# Shaping a minibinder against a MarR family regulator

The target is a MarR family transcriptional regulator from Chryseolinea, possibly a single domain of the full protein.

Target sequence: MKIHKEFLETMLHRRSIPATPLRLRVLQCIFEYTEYFTAEQVARNLGRTEKVDSAHVSNILTQFNRSGLITRVEDEEVNMRRPGRKIKKYIWLHQYLRRISQRTSYVPIN

Starting minibinder, 87 residues: SSEELAKRAQKLIEKMLEAAKEELKDRFSEAQLKKMEALFMQEALEIKKQVIEAVETTGITQEEGMEILRAELEEVIKMLVKNFELD

Predicted structure:
Amino acid sequence: MKIHKEFLETMLHRRSIPATPLRLRVLQCIFEYTEYFTAEQVARNLGRTEKVDSAHVSNILTQFNRSGLITRVEDEEVNMRRPGRKIKKYIWLHQYLRRISQRTSYVPIN
Amino acid sequence: SSEELAKRAQKLIEKMLEAAKEELKDRFSEAQLKKMEALFMQEALEIKKQVIEAVETTGITQEEGMEILRAELEEVIKMLVKNFELD
Repeated sequence: MKIHKEFLETMLHRRSIPATPLRLRVLQCIFEYTEYFTAEQVARNLGRTEKVDSAHVSNILTQFNRSGLITRVEDEEVNMRRPGRKIKKYIWLHQYLRRISQRTSYVPIN
Repeated sequence: SSEELAKRAQKLIEKMLEAAKEELKDRFSEAQLKKMEALFMQEALEIKKQVIEAVETTGITQEEGMEILRAELEEVIKMLVKNFELD
């Protein structure tokens, strides 16, 4: 399902992010994820129609994370017990909050 | 206090979400409503954060902040209906 450009622009504007063509494509792509996703997955998906630089996508996802649009998993303790598996995973902020509330009480100390 | 404002804001968000879901239940599929709810909550949480910050930093009153929140949430709902109505 495709989200109208106007809504995507509003999402980015609310967070003081310039609504460039690539950022809009990235945002449209990640809208379809209800699970964790990575820059490599997004770049691969976007590359099906046009060549995309994975590093540029990664920088965009970092910007989205800093704005609070998406949450980085390693920053939220999901992978802190898996040394050698340092993959940056992201999820929509609302989806993340829903997941941790469904797990009830998750206390990582002791 | 900011904690009381956050609580008021969260209650308004939840009230408006449930009212919108009831109003729209016969116009959209369950799958569409689920996506609309997810997007609404994503934007509502950011609007709430920004309203709380504005009350803390710009001197607008809590009542002014709540009115801004309501107006922005209404606009989000309007844009979501427009977006999914064309599907």

The site on the target takes in the N-terminal loop, the helical stretch from E6 to R15, the helical residues F31 and E32, and a region around L69, W92 and H94. The binder faces it with helices 2 and 3. All structures here are predictions, and every change in binding is a computer model's assessment of them, not a measurement. Each trial makes one substitution in the parent, the best design up to that point.

## The nonpolar surface around I3 and F7

Trial 1 makes F84S on helix 3, and the result is a large predicted loss. In the parent, the phenylalanine ring rests against target M1 and I3. With serine, the model cannot place the binder with confidence. A small polar side chain probably leaves these greasy residues without the cover that the ring provides.

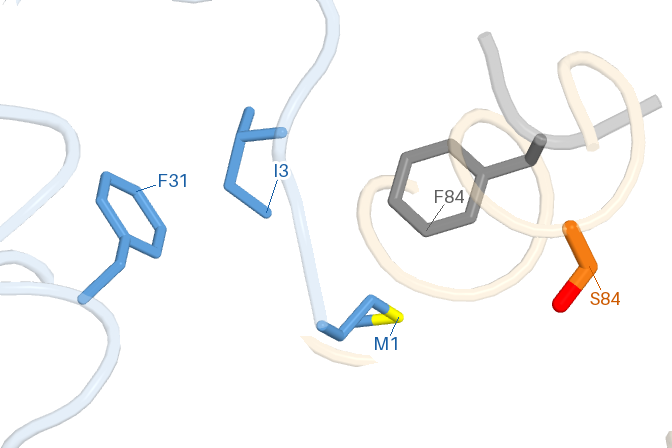
F84S beside target M1, I3 and F31, with the old side chain in gray, the new one in orange and target residues in blue. These views use one predicted model apiece and draw its polar contacts as dashes; the text counts only contacts that most of the models share.

In trial 2, L39V on helix 2 scores far below the parent. Leucine touches target F7, M11 and F31, whereas valine keeps the phenylalanines but loses M11. The salt bridge from binder K35 to target E32 also disappears. Valine is still hydrophobic, so the likely trouble is its shorter reach.

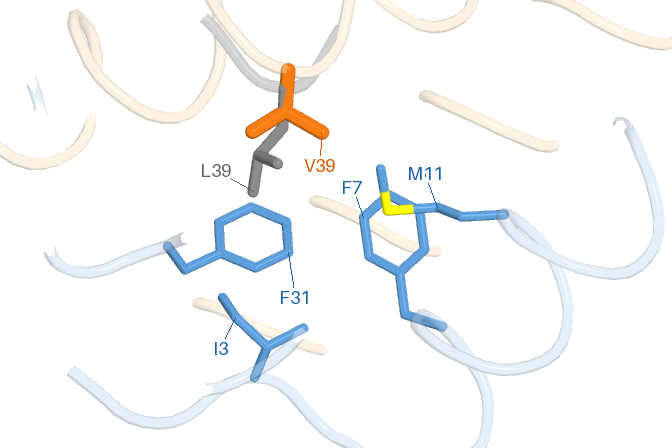
L39V with target I3, F7, M11 and F31.

## Helix 2 along R14 and R15

Q50P, in trial 3, is predicted to be highly damaging. The glutamine hydrogen bonds to the backbone of target R14, while proline makes no lasting contact with the target, and binder E72 loses its salt bridge to R14 as well. Proline has no side-chain group to replace the hydrogen bond and may also distort the helix.

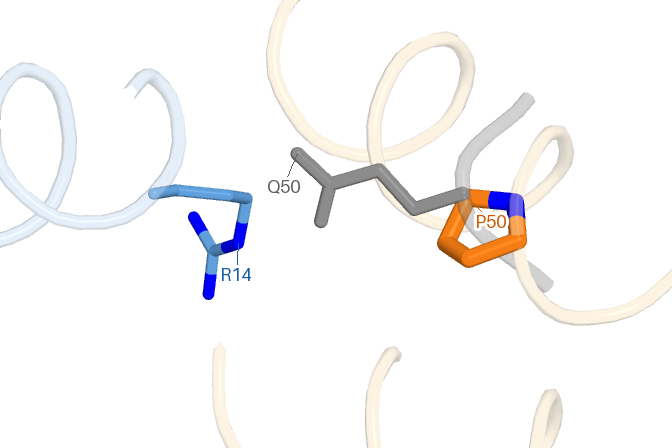
Q50P next to target R14.

Trial 4 reverses a charge with E43K, and predicted binding is greatly reduced. The glutamate forms salt bridges with target R14 and R15 while lying against F7 and M11. The lysine variant yields no reliable complex, plausibly because it brings a positive charge to arginines that previously had a negative partner.

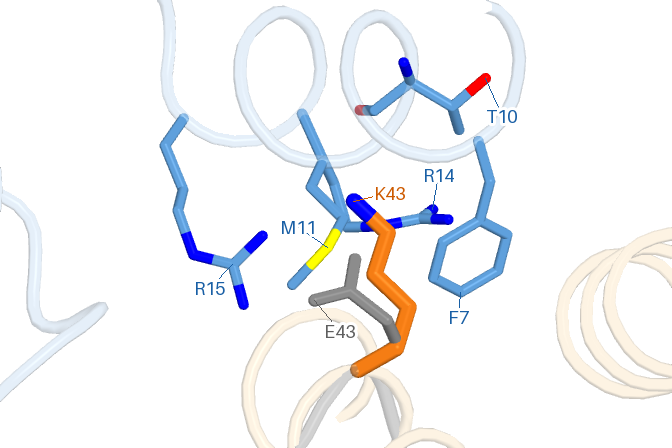
E43K laid onto the parent's pose, with target F7, T10, M11, R14 and R15.

With I47Q, trial 5 is predicted to bind much more weakly. Binder I47 leans on target R14, and with glutamine the binder's position becomes uncertain. Arginine has a hydrocarbon stem beneath its charged tip, and a compact nonpolar neighbor may support it better than a flexible amide does.

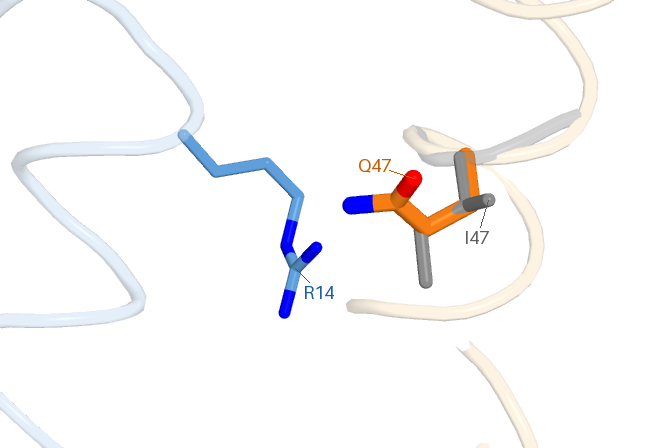
I47Q superimposed on the parent's pose beside target R14.

Trial 6 puts leucine in the same place, I47L, and also scores far below the parent. Again, the isoleucine contact with R14 gives way to an arrangement the model cannot settle on. Leucine matches isoleucine in size and greasiness but branches farther from the backbone. Together, the two variants suggest that this position depends on shape as well as hydrophobicity.

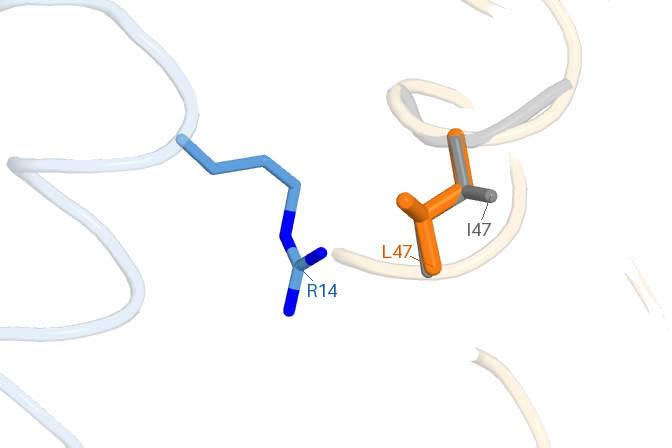
I47L placed on the parent's pose, with target R14.

## Around target L69 and W92

Trial 7 introduces Q42H on helix 2, and predicted binding is improved. Glutamine hydrogen bonds to the backbone of target L69, L93 and H94, and touches W92 and H94. Histidine keeps only the L69 hydrogen bond and nestles against L69 and W92. Binder A38 now meets W92 too, while the salt bridge between binder K35 and target E32 is lost.

A flat ring that can both hydrogen bond and cover nonpolar surface may suit this spot better than an amide, even with fewer hydrogen bonds. Q42H is carried forward in the new parent.

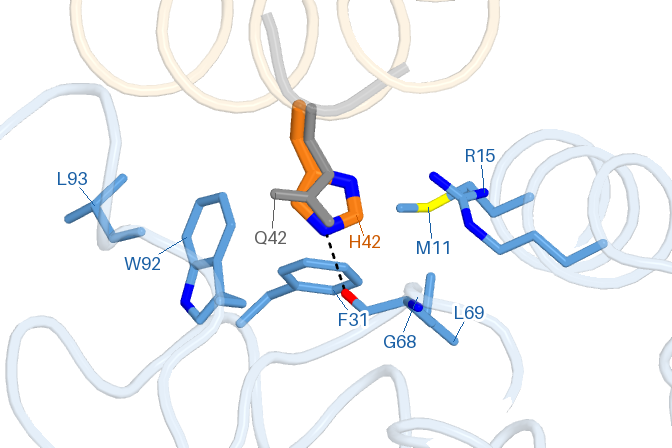
Q42H among target M11, R15, F31, G68, L69, W92 and L93.

Trial 8 changes the binder's own residue 69, on helix 3, and L69F gives a large predicted loss. Neither side chain has a steady contact with the target, yet the interface shifts. Binder H42 loses its hold on target L69, and A38 leaves W92. Other contacts return, pairing binder K35 with E32, L39 with M11 and M41 with H94. The bulkier ring may act indirectly, by changing how the binder's helices sit together.

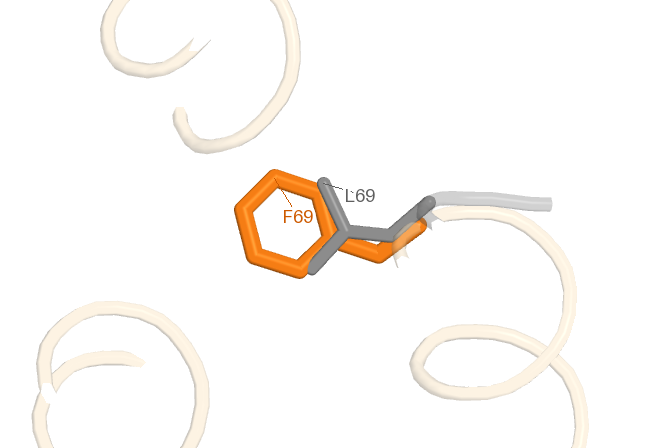
L69F on the binder, with no target residue close enough to be drawn.

## The R14 and F7 face

In trial 9, E43D is predicted to bind far more weakly. The parent's glutamate contacts target M11 and pairs with R14 and R15, but the aspartate version has no dependable predicted pose. The charge is preserved and the side chain is just one carbon shorter. Taken with E43K, this suggests that the position needs both a negative charge and the length to deliver it.

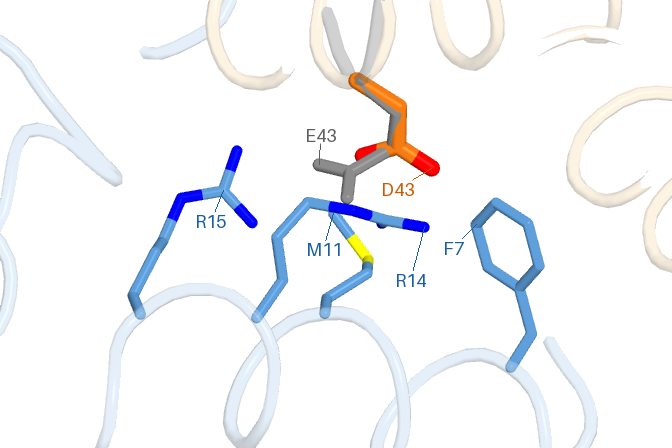
E43D overlaid on the parent's pose, with target F7, M11, R14 and R15.

Predicted binding is sharply reduced by E46R in trial 10. Binder E46 lies against target R14 and R15, and with arginine there the model finds no convincing complex. Although the glutamate makes no salt bridge to them, replacing it with a long, positive side chain probably brings repulsion and crowding.

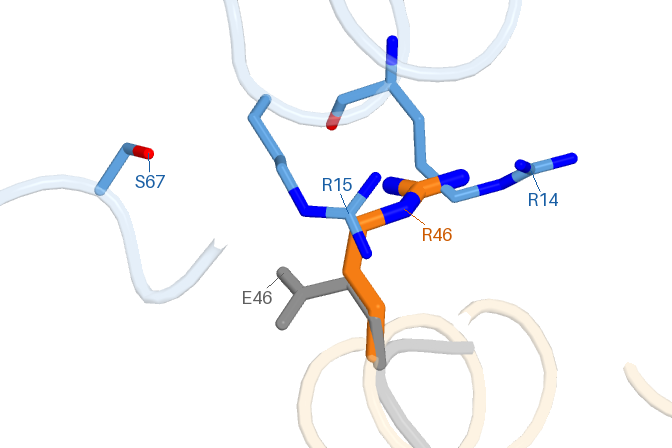
E46R laid onto the parent's pose near target R14, R15 and S67.

Trial 11, L80M on helix 3, scores below the parent. Leucine and methionine both contact target F7, so the contacts do not explain the difference. The more flexible methionine may simply make a less snug partner for the ring.

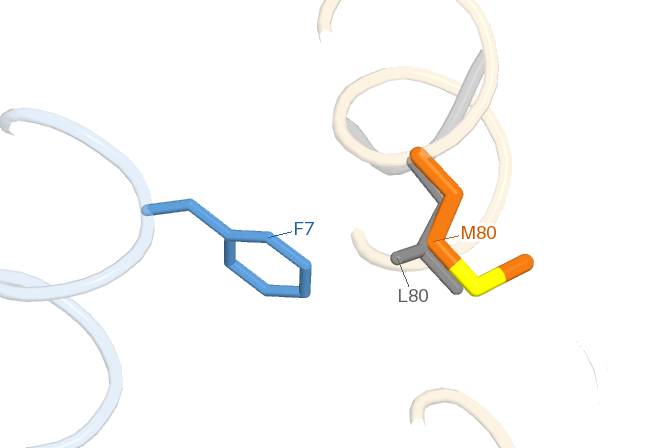
L80M against target F7.

Q50L is the substitution in trial 12, and it brings a large predicted loss. Leucine cannot make glutamine's hydrogen bond to the target R14 backbone, and the binder's placement becomes unreliable. Since leucine is comfortable in a helix, helix distortion alone is unlikely to account for the losses at this position. The missing amide is common to both variants.

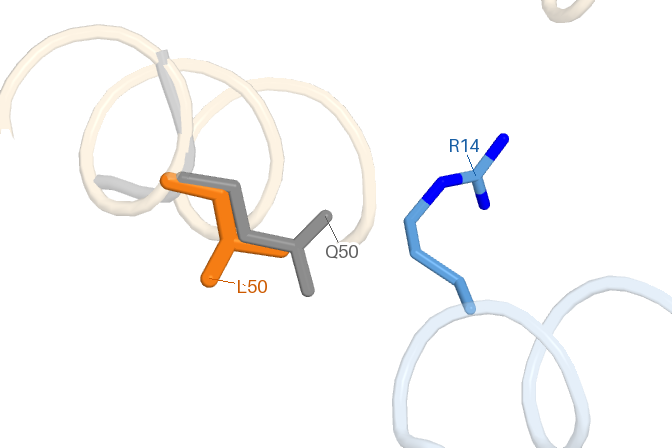
Q50L superimposed on the parent's pose next to target R14.

## From W92 to the target's N-terminus

Trial 13 adds a hydroxyl on helix 2 with A38S, which is predicted to be very damaging. Alanine sits against target W92, but serine has no steady target contact. Binder H42 also lets go of target L69, instead touching H94 and forming a hydrogen bond to R15 through its own backbone, while binder E43 picks up F7. The small nonpolar contact with W92 may help seat the histidine one turn along the helix.

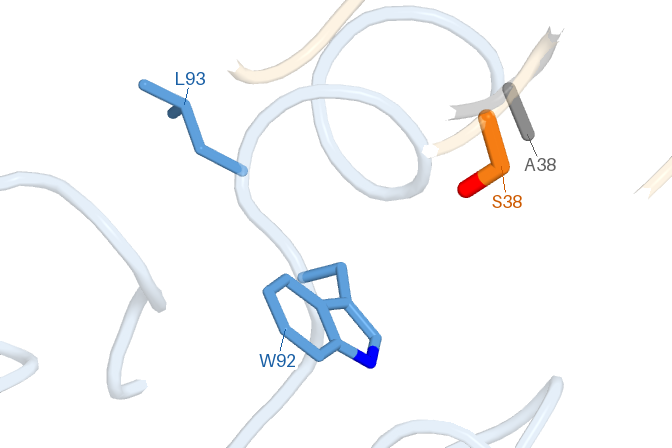
A38S beside target W92 and L93.

For V76W on helix 3, trial 14 returns a score far below the parent's. Valine only grazes target F7 and R14, which might suggest room to grow, but tryptophan leaves the model unsure how the proteins meet. The gap is probably too small for so large a ring system.

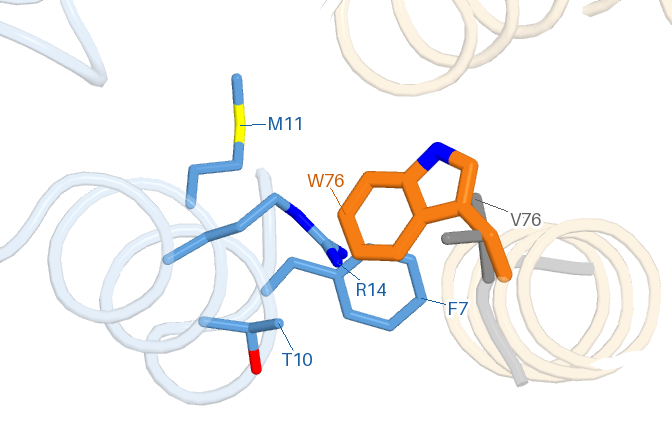
V76W with target F7, T10, M11 and R14.

Trial 15 makes N83L, also on helix 3, and predicted binding is heavily reduced. Asparagine touches target I3 and H4 and hydrogen bonds with H4, both through its own backbone and to the target's. The leucine variant produces no trustworthy pose. Leucine is similar in size but lacks the amide, which likely helps secure the exposed backbone of this target loop.

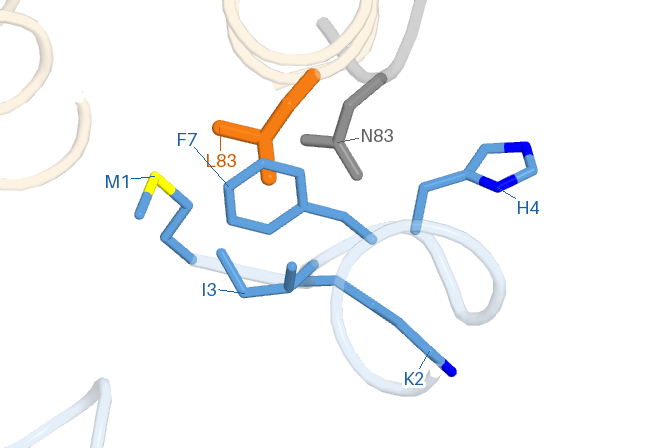
N83L alongside target M1, K2, I3, H4 and F7.

In trial 16, L86D in the binder's C-terminal loop is predicted to be advantageous. Leucine rests on target H4, whereas aspartate only brushes it. Binder N83 gains a hydrogen bond to the backbone of target K2, and binder K82 loses its salt bridge with target E6. Aspartate may be more at ease at this loop end and let N83 settle against the target, though the contacts do not establish the cause. L86D joins Q42H in the parent.

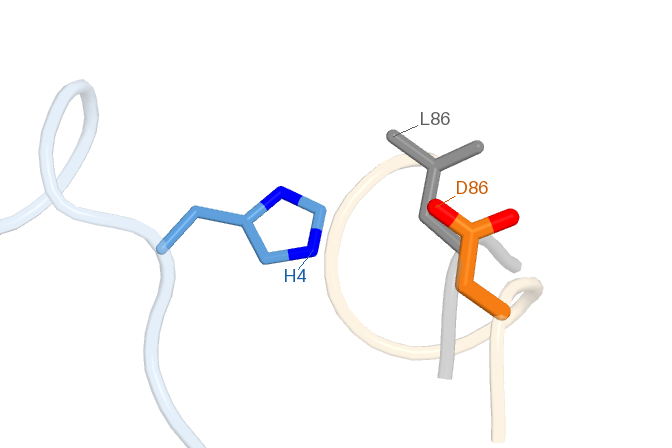
L86D near target H4.

## Along helix 2

Trial 17, L45I, leaves predicted binding essentially unchanged. Neither leucine nor isoleucine holds a steady contact with the target. Exchanging these isomers is costly at position 47 but tolerated here, presumably because no close fit to the target depends on it. The parent keeps L45.

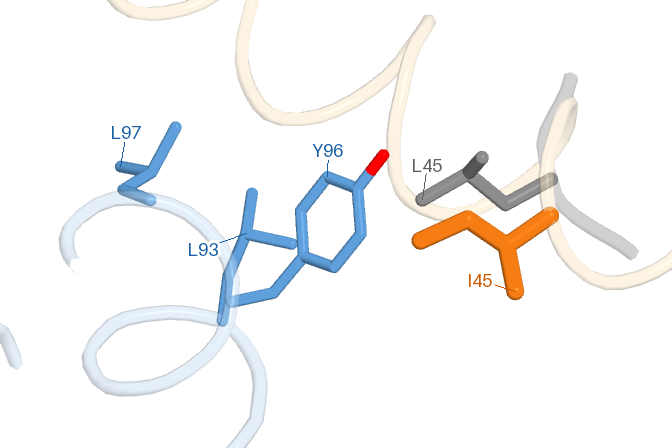
L45I with target L93, Y96 and L97.

The Q50Y variant of trial 18 is predicted to bind much more weakly. The hydrogen bond to the target R14 backbone goes, and tyrosine finds no stable contact in its place. Farther along the helix, binder A38 leaves W92 and H42 trades target L69 for H94 and R15, while binder L39 regains M11. Tyrosine can donate a hydrogen bond, so all the variants at position 50 point toward a need for glutamine's particular reach and geometry.

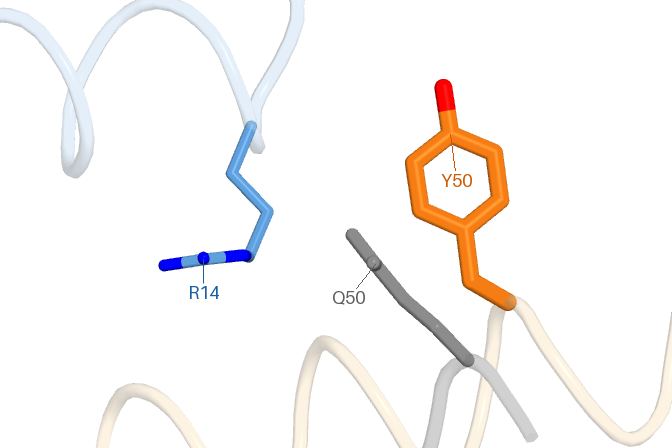
Q50Y beside target R14.

Trial 19 makes L39K and scores far below the parent. In this parent, the leucine is surrounded by target I3, F7, F31 and W92. With lysine, no confident complex emerges, probably because burying a charge among those side chains is costly. Alongside L39V, this suggests that the position needs both leucine's size and its nonpolar character.

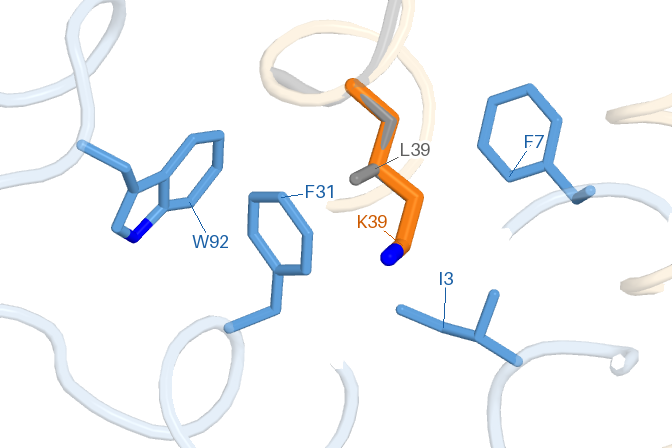
L39K overlaid on the parent's pose among target I3, F7, F31 and W92.

## What the target wants from a binder

The best design carries Q42H and L86D. It scores far above the starting design, and its interface is predicted with confidence.

Final sequence: SSEELAKRAQKLIEKMLEAAKEELKDRFSEAQLKKMEALFMHEALEIKKQVIEAVETTGITQEEGMEILRAELEEVIKMLVKNFEDD

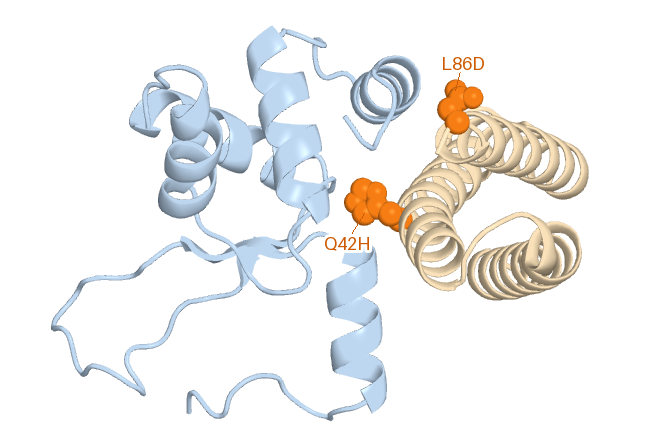
The final complex, with the target in pale blue, the binder in pale orange and the side chains changed by Q42H and L86D as orange spheres.

On the target's nonpolar surface, the predictions favor well-fitted hydrophobic side chains: binder L39 among I3, F7, F31 and W92, a small A38 against W92, and V76 and L80 beside F7. They also prefer phenylalanine to serine at position 84. At position 42, they favor histidine, which combines ring contacts with a hydrogen bond to the backbone of target L69.

Around target R14 and R15, the predictions favor a full-length glutamate at binder position 43, glutamate over arginine at 46 and isoleucine at 47, with E72 supplying a further salt bridge. Exposed target backbone appears best served by amides, with binder Q50 reaching R14 and N83 reaching K2 and H4. In the binder's tail, aspartate scores above leucine at 86.

The predictions argue against positive charge facing the arginines, polar or charged groups in the hydrophobic patch, loss of those amides, and bulky rings at binder positions 69 and 76. Even conservative substitutions call for care, since small changes in length or branching at 39, 43 and 47 all bring large predicted losses.